Nanobody design against a bacterial Mrr-like N-terminal domain protein

The target is a bacterial protein containing a restriction system Mrr-like N-terminal domain, and the sequence used here may be a single domain of it. The binding site spans helices and neighboring loops, combining hydrophobic side chains with charged and polar ones.

Target sequence: MEAEVASAITESELYVPLLQILDKAPGGFMTTAAIVVELENLFQPEGIDAEILKNRSDTHFSQKVRNIISHKNVPGNPINDGLVIYHSKRHGLEITDAGRAYLKRKGL

Starting nanobody sequence: EVQLVESGGGVVQPGGSLRLSCAASGSIDSILTSAWYRQAPGKQRELVALIFLDGGRRSADSVKGRFTISRVNAKDTVYLQMNSLRPEDTALYYCYMHIFSSGRFRNYWGQGTLVTVSS

Co-folded model of the target and the binder:
């Protein structure tokens, strides 16, 4: 569960930045751990998003990143929409040709 | 290698304005996030404002409505327009950029530019 404040970062705000870093990564693939690091660098989370989750070693922000995978069956999610492939054995995400085409259509 | 050069700091009266600049130089493929941080004496460094690659912006509640971050991509330069300045805005202001260059993601920090708002 995440708290919603005026400055809180939403899960859907992560989608395009996720595609952008995957598009730049070698082979279009990054581990989930690397994605968390890069999205943290992009978003510079503060307040509730920077707080460590109860009984965990990660933050609320990192949980929002991992929730992209947990919510992979929700319309609009990049995995659901075929823009990204989740590779459970490799613990990471890969951008698809559709994901790269999506970025091009957005001028990104 | 990438270097960030900040400018625009100085001494100003309360209610005044300053414009900070941060220019990135070196081998740059793309600037992904640009931000301004500040650190007042005896306080932790805090994020003031940031701008994403797509132009989206976020700022600290303490500066909302007074400070505006902007970027000119052609110049690899980010700005912080600071209006209605208050004594509590006195701090060393740092530029931060997350940059993709030579196949790698890297963080860069400027040396800081001092802003003093004297009452």
């Amino acid at each position: 569960m995440e708290a919603e404040v005026a400055s809180a970062i939403t899960e859907s705000e992560l989608y395009v930045p996720l595609l952008q870093i995957l598009d730049k990564a070698p082979g279009g693939f990054m581990t989930t751990a690397a994605i968390v690091v890069e999205l943290e660098n992009l978003f510079q989370p503060e307040g509730i998003d920077a707080e460590i989750l109860k009984n965990r070693s990660d933050t609320h922000f990192s949980q929002k990143v991992r929730n992209i995978i947990s919510h992979k069956n929700v319309p609009g999610n990049p995995i659901n929409d075929g823009l990204v492939i989740y590779h459970s054995k490799r613990h990471g995400l890969e951008i698809t040709d559709a994901g790269r085409a999506y970025l091009k259509r957005k001028g990104l | 290698e990438v270097q960030l050069v900040e400018s625009g700091g100085g001494v100003v009266q309360p209610g005044g304005s300053l414009r900070l600049s941060c220019a990135a130089s070196g081998s740059i493929d793309s600037i992904l996030t640009s931000a301004w941080y500040r650190q007042a004496p005896g306080k932790q460094r805090e994020l003031v404002a940031l701008i994403f690659l797509d132009g989206g912006r976020r700022s600290a509640d303490s500066v909302k409505g007074r400070f505006t971050i902007s970027r000119v991509n052609a110049k690899d330069t980010v700005y912080l327009q600071m209006n209605s300045l208050r004594p509590e805005d006195t701090a060393l202001y740092y530029c931060y950029m997350h940059i993709f260059s030579s196949g790698r993601f890297r963080n860069y920090w400027g040396q800081g530019t001092l802003v003093t708002v004297s009452s």

Numbering is sequential along each chain and follows no antibody scheme. On the target, Ile21, Leu42 and Phe43 offer nonpolar surface, while Glu13, Lys24, Glu38, Asn41 and Gln44 offer polar partners. All structures and binding effects described here are computed predictions, not measurements. Each variant is made from the incumbent, the best nanobody so far, and compared with it.

The first variant puts methionine in place of Arg58 in CDR2 and histidine in place of Tyr96 in CDR3. Arg58 forms a salt bridge with target Glu13, rests on Ile9 and hydrogen-bonds to the backbone of Ser7 and Ala8. Tyr96 hydrogen-bonds to target Gln44 and the Asn41 backbone. The pair is predicted to be strongly deleterious. No reliable binding pose emerges, perhaps because methionine lacks arginine's charge and histidine lacks tyrosine's reach.

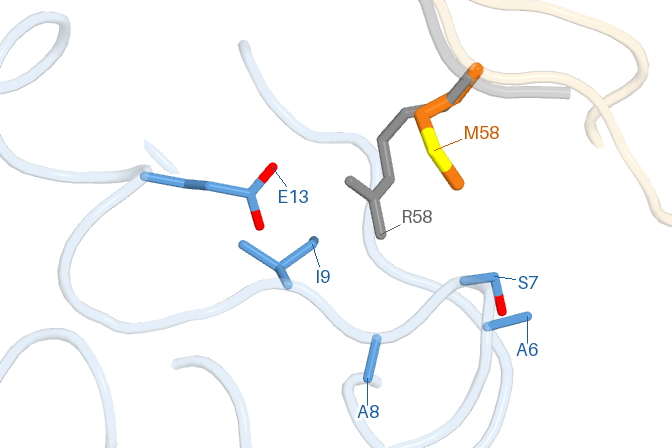
Methionine in place of Arg58, overlaid on the earlier pose near target Ser7, Ile9 and Glu13, with the old side chain gray, the new one orange and target residues blue. In every panel, a dashed line is a polar contact in that particular model; some don't hold up in repeat predictions, and the text doesn't count them.

Next come isoleucine in place of Leu32 in CDR1 and glutamine in place of Leu53 in CDR2. Leu32 lies against target Lys24 and Leu42, while Leu53 only grazes target Gln20. This variant is expected to be a much weaker binder. Its placement is uncertain, and either isoleucine's different branching or glutamine's polarity could be responsible.

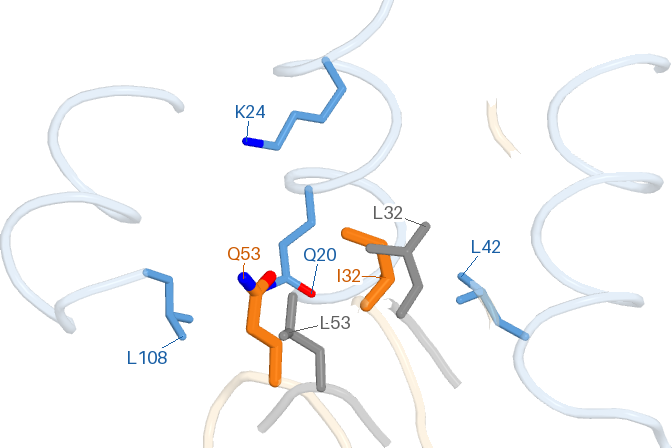
Isoleucine in place of Leu32 and glutamine in place of Leu53, with target Gln20, Lys24 and Leu42.

Another variant has serine in place of Thr33 in CDR1 and threonine in place of Arg104 in CDR3. Thr33 touches target Leu42 and hydrogen-bonds to its backbone, whereas Arg104 has no lasting contact. The combination is predicted to be strongly beneficial and becomes the incumbent.

Ser33 keeps threonine's interactions. Elsewhere, binder Asp29 gains a salt bridge to target Lys24, binder Phe52 reaches target Leu42, and binder Phe105 reaches target Met30, although binder Leu32 leaves Lys24. Removing a methyl group while keeping the hydroxyl may let the loops settle better, but the two substitutions cannot be credited separately.

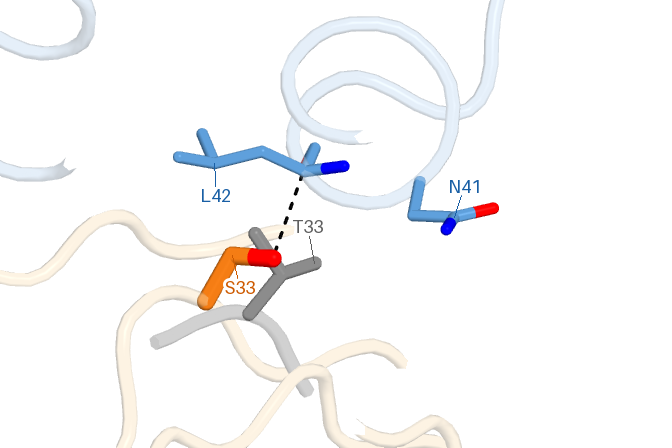
Serine in place of Thr33, beside target Asn41 and Leu42.

Within CDR3, aspartate in place of Tyr96 is paired with glutamine in place of His98. Tyr96 engages target Asn41 and Gln44, and His98 hydrogen-bonds to target Glu38 while lying against Asn41 and Leu42. A far weaker binder is expected. There is no dependable pose, but removing both rings plausibly leaves this part of the target poorly covered.

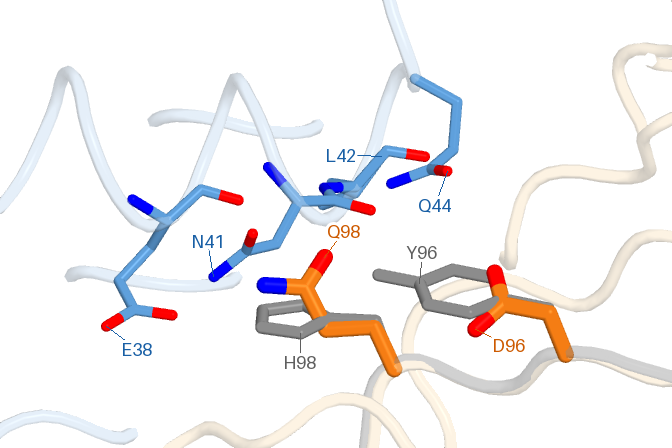
Aspartate in place of Tyr96 and glutamine in place of His98, overlaid on the earlier pose near target Glu38, Asn41, Leu42 and Gln44.

Phenylalanine in place of His98 is then tried alone, changing the ring that meets target Glu38, Asn41 and Leu42. It is predicted to be strongly deleterious, and the complex cannot be modelled with confidence. Phenylalanine cannot hydrogen-bond to Glu38, a loss that this incumbent may be unable to absorb.

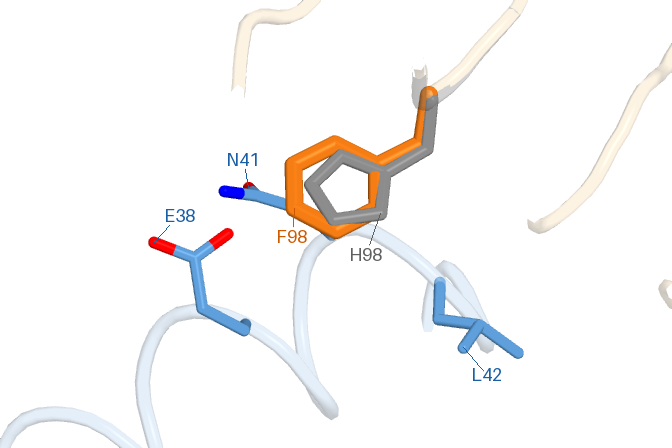
Phenylalanine in place of His98, overlaid on the earlier pose near target Glu38, Asn41 and Leu42.

The next variant carries glycine in place of Ser30, a CDR1 residue hydrogen-bonded to target Lys24, and lysine in place of Tyr96, the partner of target Asn41 and Gln44. It is expected to be a much weaker binder. Its pose is unresolved. Glycine may loosen the loop, and flexible lysine is probably a poor substitute for a rigid ring that positions a hydroxyl.

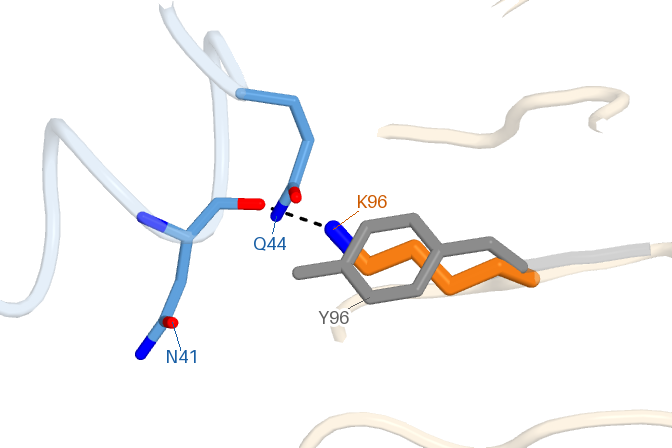
Lysine in place of Tyr96, with target Asn41 and Gln44.

Arginine in place of Phe105 changes a CDR3 residue that nestles against target Ile21, Lys24, Met30 and Glu38. The substitution is predicted to be highly deleterious, leaving no trustworthy pose. The ring probably covers nonpolar surface, including the carbon stems of the charged target residues, and arginine would match that surface poorly.

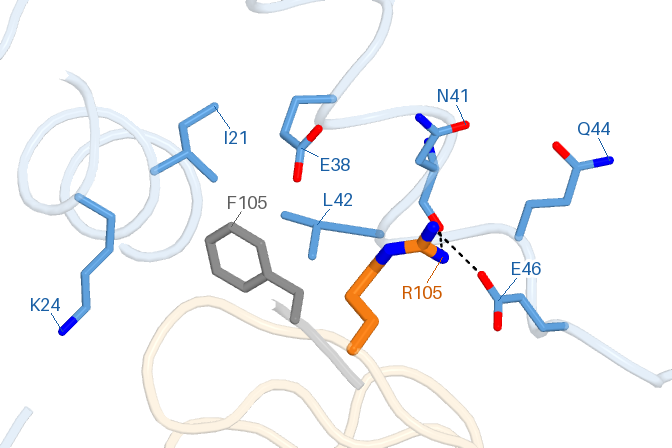
Arginine in place of Phe105, with target residues including Ile21, Lys24 and Glu38.

In CDR2, glutamine in place of Phe52 accompanies isoleucine in place of Arg58. Phe52 contacts target Leu42 and Phe43, and Arg58 bonds to target Glu13 and the Ser7 backbone. The result is expected to be a far weaker binder. No clear arrangement is found. Either a polar amide facing hydrophobic residues or the missing salt bridge could explain the drop.

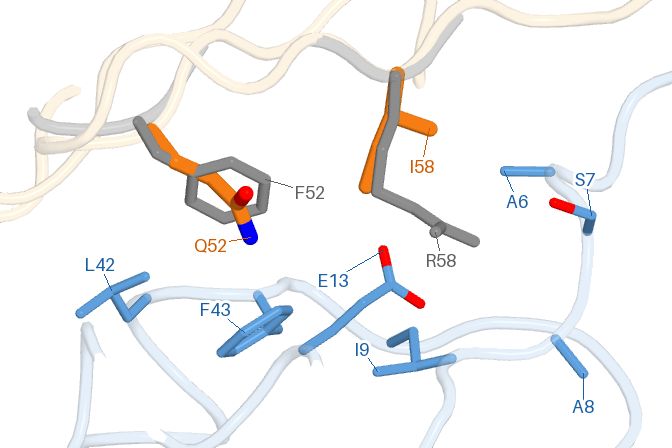
Glutamine in place of Phe52 and isoleucine in place of Arg58, overlaid on the earlier pose near target Ser7, Glu13, Leu42 and Phe43.

Alanine in place of Ser33 is combined with glutamate in place of Ser102. Ser33 hydrogen-bonds to the backbone of target Leu42, while Ser102 in CDR3 has no consistent partner. Together they are predicted to be strongly deleterious. Ala33 still touches Leu42 but loses the hydrogen bond, and Glu102 finds no steady contact. Packing also lapses between binder Phe105 and target Met30, and between binder Asn107 and target Asn41. The missing hydroxyl is a likely cause, though the added charge may contribute.

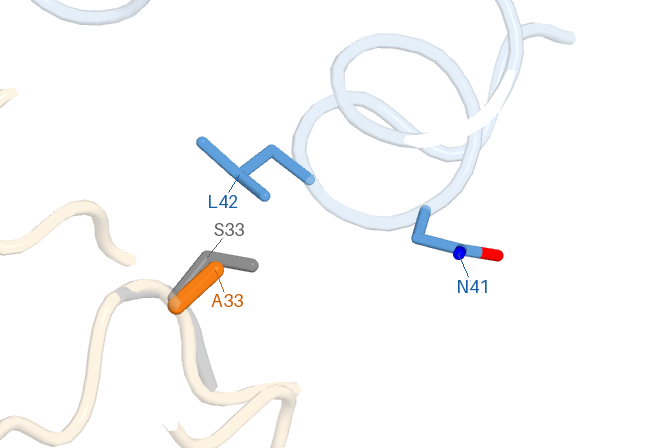
Alanine in place of Ser33, beside target Asn41 and Leu42.

Serine in place of Arg58 alters only the residue that bonds to target Glu13 and the Ser7 backbone. This variant is expected to be a much weaker binder. It has no reliable pose, but as a lone substitution it suggests that arginine's length and positive charge matter opposite the glutamate.

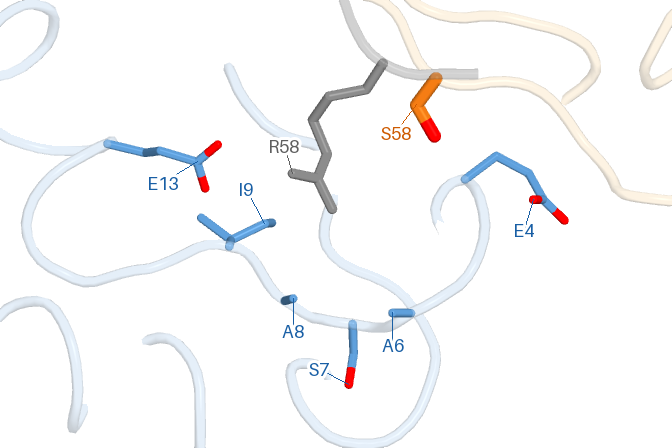
Serine in place of Arg58, with target Ser7, Ala8, Ile9 and Glu13.

Valine in place of Phe52 changes the side chain facing target Leu42 and Phe43. It is predicted to be beneficial and is carried forward in the new incumbent. Val52 still touches both residues. Binder Asp54 now meets target Val16, while binder Ser30 loses its hydrogen bond to target Lys24. This hydrophobic patch apparently needs no aromatic partner at this position, and a compact side chain may let CDR2 sit closer.

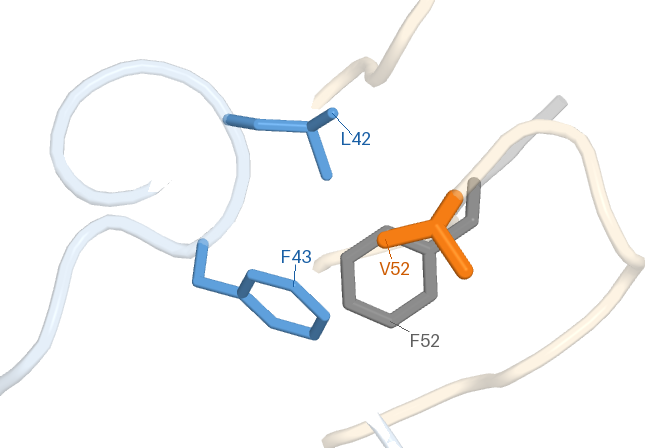
Valine in place of Phe52, with target Leu42 and Phe43.

Isoleucine in place of Tyr96 comes with histidine in place of Phe105. The tyrosine bonds to target Asn41 and Gln44, and the phenylalanine lies against target Ile21, Lys24, Met30 and Glu38. The predicted effect is strongly deleterious, with the binding geometry left uncertain. Isoleucine's side chain makes no hydrogen bonds and histidine is more polar than phenylalanine, so both may contribute.

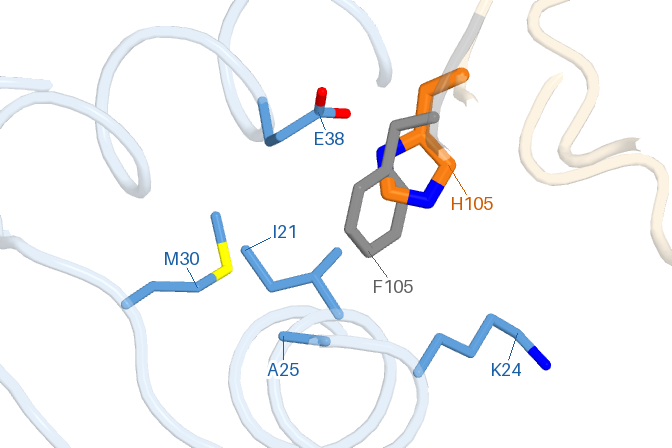
Histidine in place of Phe105, with target Ile21, Lys24, Met30 and Glu38.

Another CDR2 variant has serine in place of both Leu50 and Arg58. Leu50 rests against target Phe43 and Gln44, and Arg58 engages target Ser7, Ile9 and Glu13. A much weaker binder is expected, and no convincing pose is obtained. Since serine in place of Arg58 is already unfavorable alone in an earlier incumbent, this says little about Leu50.

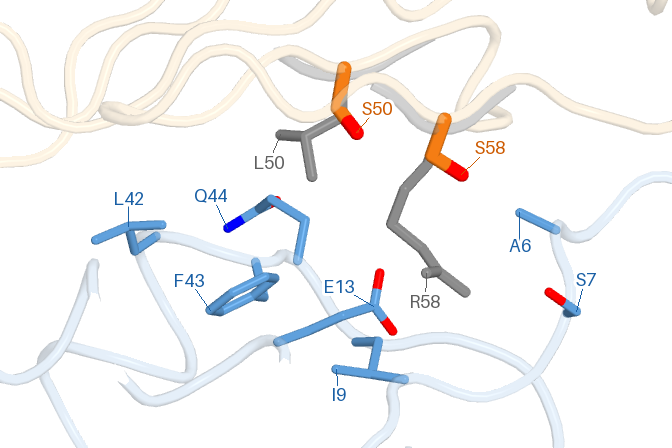
Serine in place of Leu50 and Arg58, overlaid on the earlier pose near target Ile9, Glu13, Phe43 and Gln44.

Isoleucine in place of Gly56 is next, together with phenylalanine in place of His98. Gly56 in CDR2 makes no sustained contact, while His98 hydrogen-bonds to target Glu38 and touches Asn41 and Leu42. The variant is expected to be a stronger binder and takes over as the incumbent.

Ile56 lies against target Glu13, and Phe98 covers target Glu38, Asn41 and Leu42 without the hydrogen bond. Binder Leu53 and Asn107 lose their packing against target Gln20 and Asn41, respectively. Given the earlier result for Phe98 alone, the added surface of Ile56 may be compensating. However, Val52 is now present too, and Ile56 is not tested alone, so the credit remains uncertain.

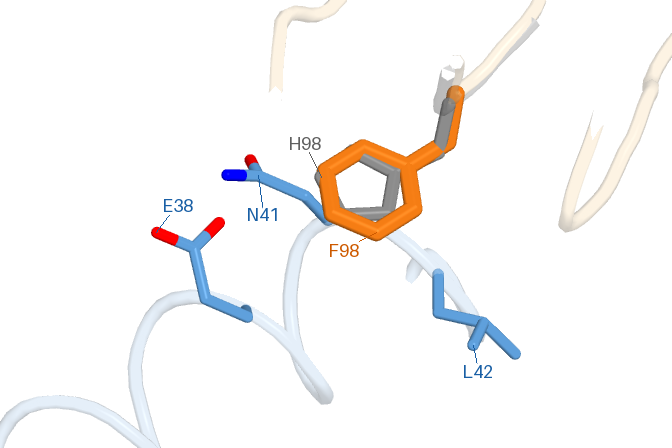
Phenylalanine in place of His98, with target Glu38, Asn41 and Leu42.

Valine in place of Ser33 revisits the CDR1 contact with target Leu42 and its backbone. It is predicted to be highly deleterious. No dependable complex results, probably because valine removes the hydrogen-bonding hydroxyl and adds branched bulk close to the target's main chain.

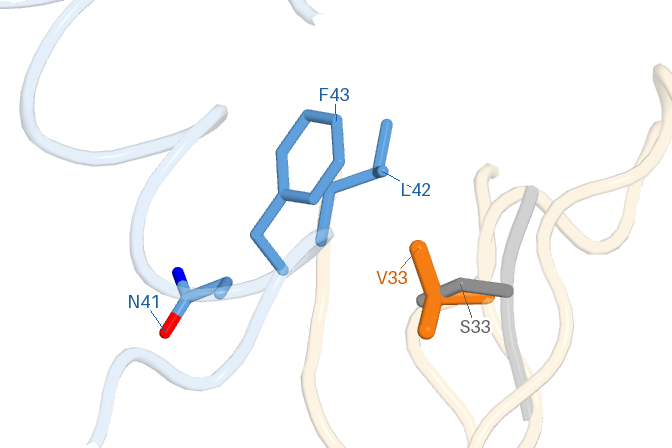
Valine in place of Ser33, overlaid on the earlier pose near target Asn41, Leu42 and Phe43.

Glutamine in place of Ser33 is paired with serine in place of Phe98. Both outgoing residues touch target Leu42, and Phe98 also meets target Glu38 and Asn41. This is expected to be a far weaker binder, and its pose is undetermined. Glutamine may be too long to reproduce the backbone hydrogen bond, while serine could leave a gap where the ring sits.

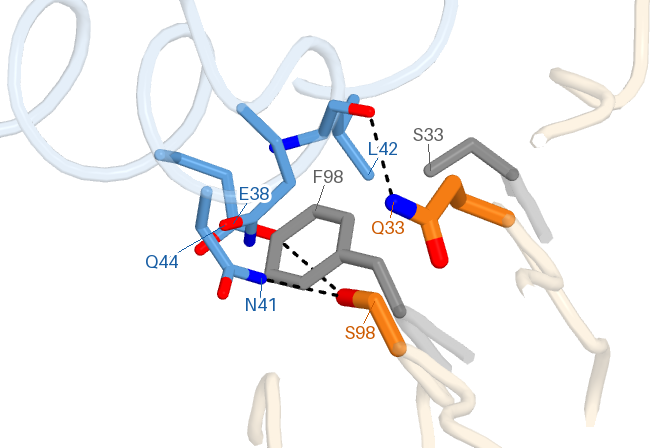
Glutamine in place of Ser33 and serine in place of Phe98, with target Glu38, Asn41, Leu42 and Gln44.

Glycine in place of Ser102 changes a CDR3 position with no persistent target contact. It is predicted to be neutral, so the incumbent stays. Gly102 has no regular partner either, suggesting that the serine side chain contributes little.

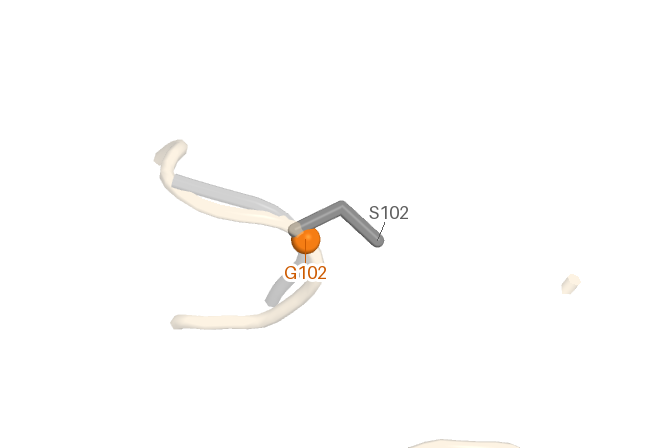
Glycine in place of Ser102, with no target residue near enough to be drawn.

Valine in place of Asp54 alters the CDR2 residue touching target Val16. The variant is expected to be about as strong a binder as the incumbent and is not kept. Val54 makes no stable contact, while binder Leu53 picks up target Leu108, so one peripheral contact may simply offset another.

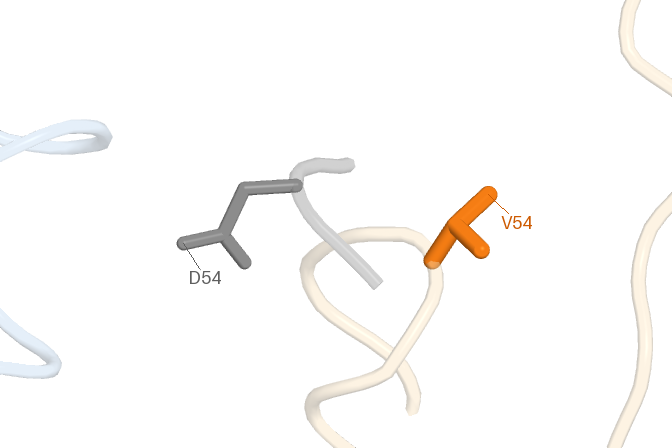
Valine in place of Asp54, with the old binder overlaid on the new pose and no target residue near enough to be drawn.

The best design overall has serine in place of Thr33, valine in place of Phe52, isoleucine in place of Gly56, phenylalanine in place of His98 and threonine in place of Arg104. It is expected to be a much stronger binder than the starting nanobody, and its interface is modelled with confidence.

Final nanobody sequence: EVQLVESGGGVVQPGGSLRLSCAASGSIDSILSSAWYRQAPGKQRELVALIVLDGIRRSADSVKGRFTISRVNAKDTVYLQMNSLRPEDTALYYCYMFIFSSGTFRNYWGQGTLVTVSS

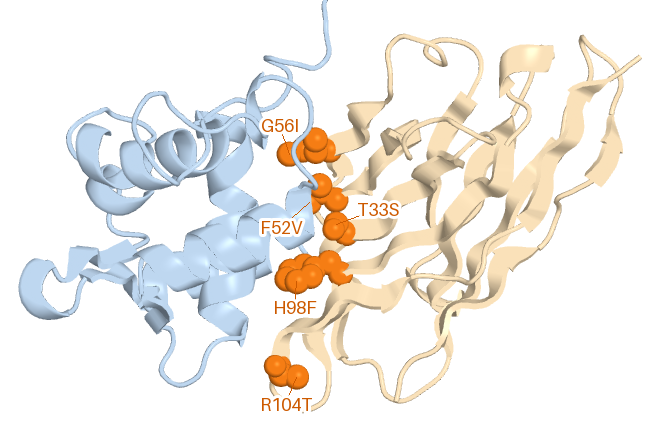
The whole final complex, with the target pale blue, the binder pale orange and side chains that differ from the start shown as orange spheres.

The predictions favor a binder that covers the target's nonpolar surface and keeps well-placed polar contacts around it. Binder Leu32, Leu50 and a compact Val52 cover the patch formed by target Leu42 and Phe43, and binder Phe105 supplies a hydrophobic ring near target Ile21. Binder position 33 favors a small hydroxyl-bearing side chain for the target Leu42 backbone, position 58 favors arginine for target Glu13, and position 96 appears to favor tyrosine for target Asn41 and Gln44, although it is never changed alone. Binder position 98 suits a ring, with phenylalanine favored only in the design that also carries Val52 and Ile56.

On the binder, the predictions argue against removing the hydroxyl at position 33, replacing Arg58 or Tyr96, and putting a charged side chain at position 105. Valine at 54 and glycine at 102 are tolerated but bring no predicted gain.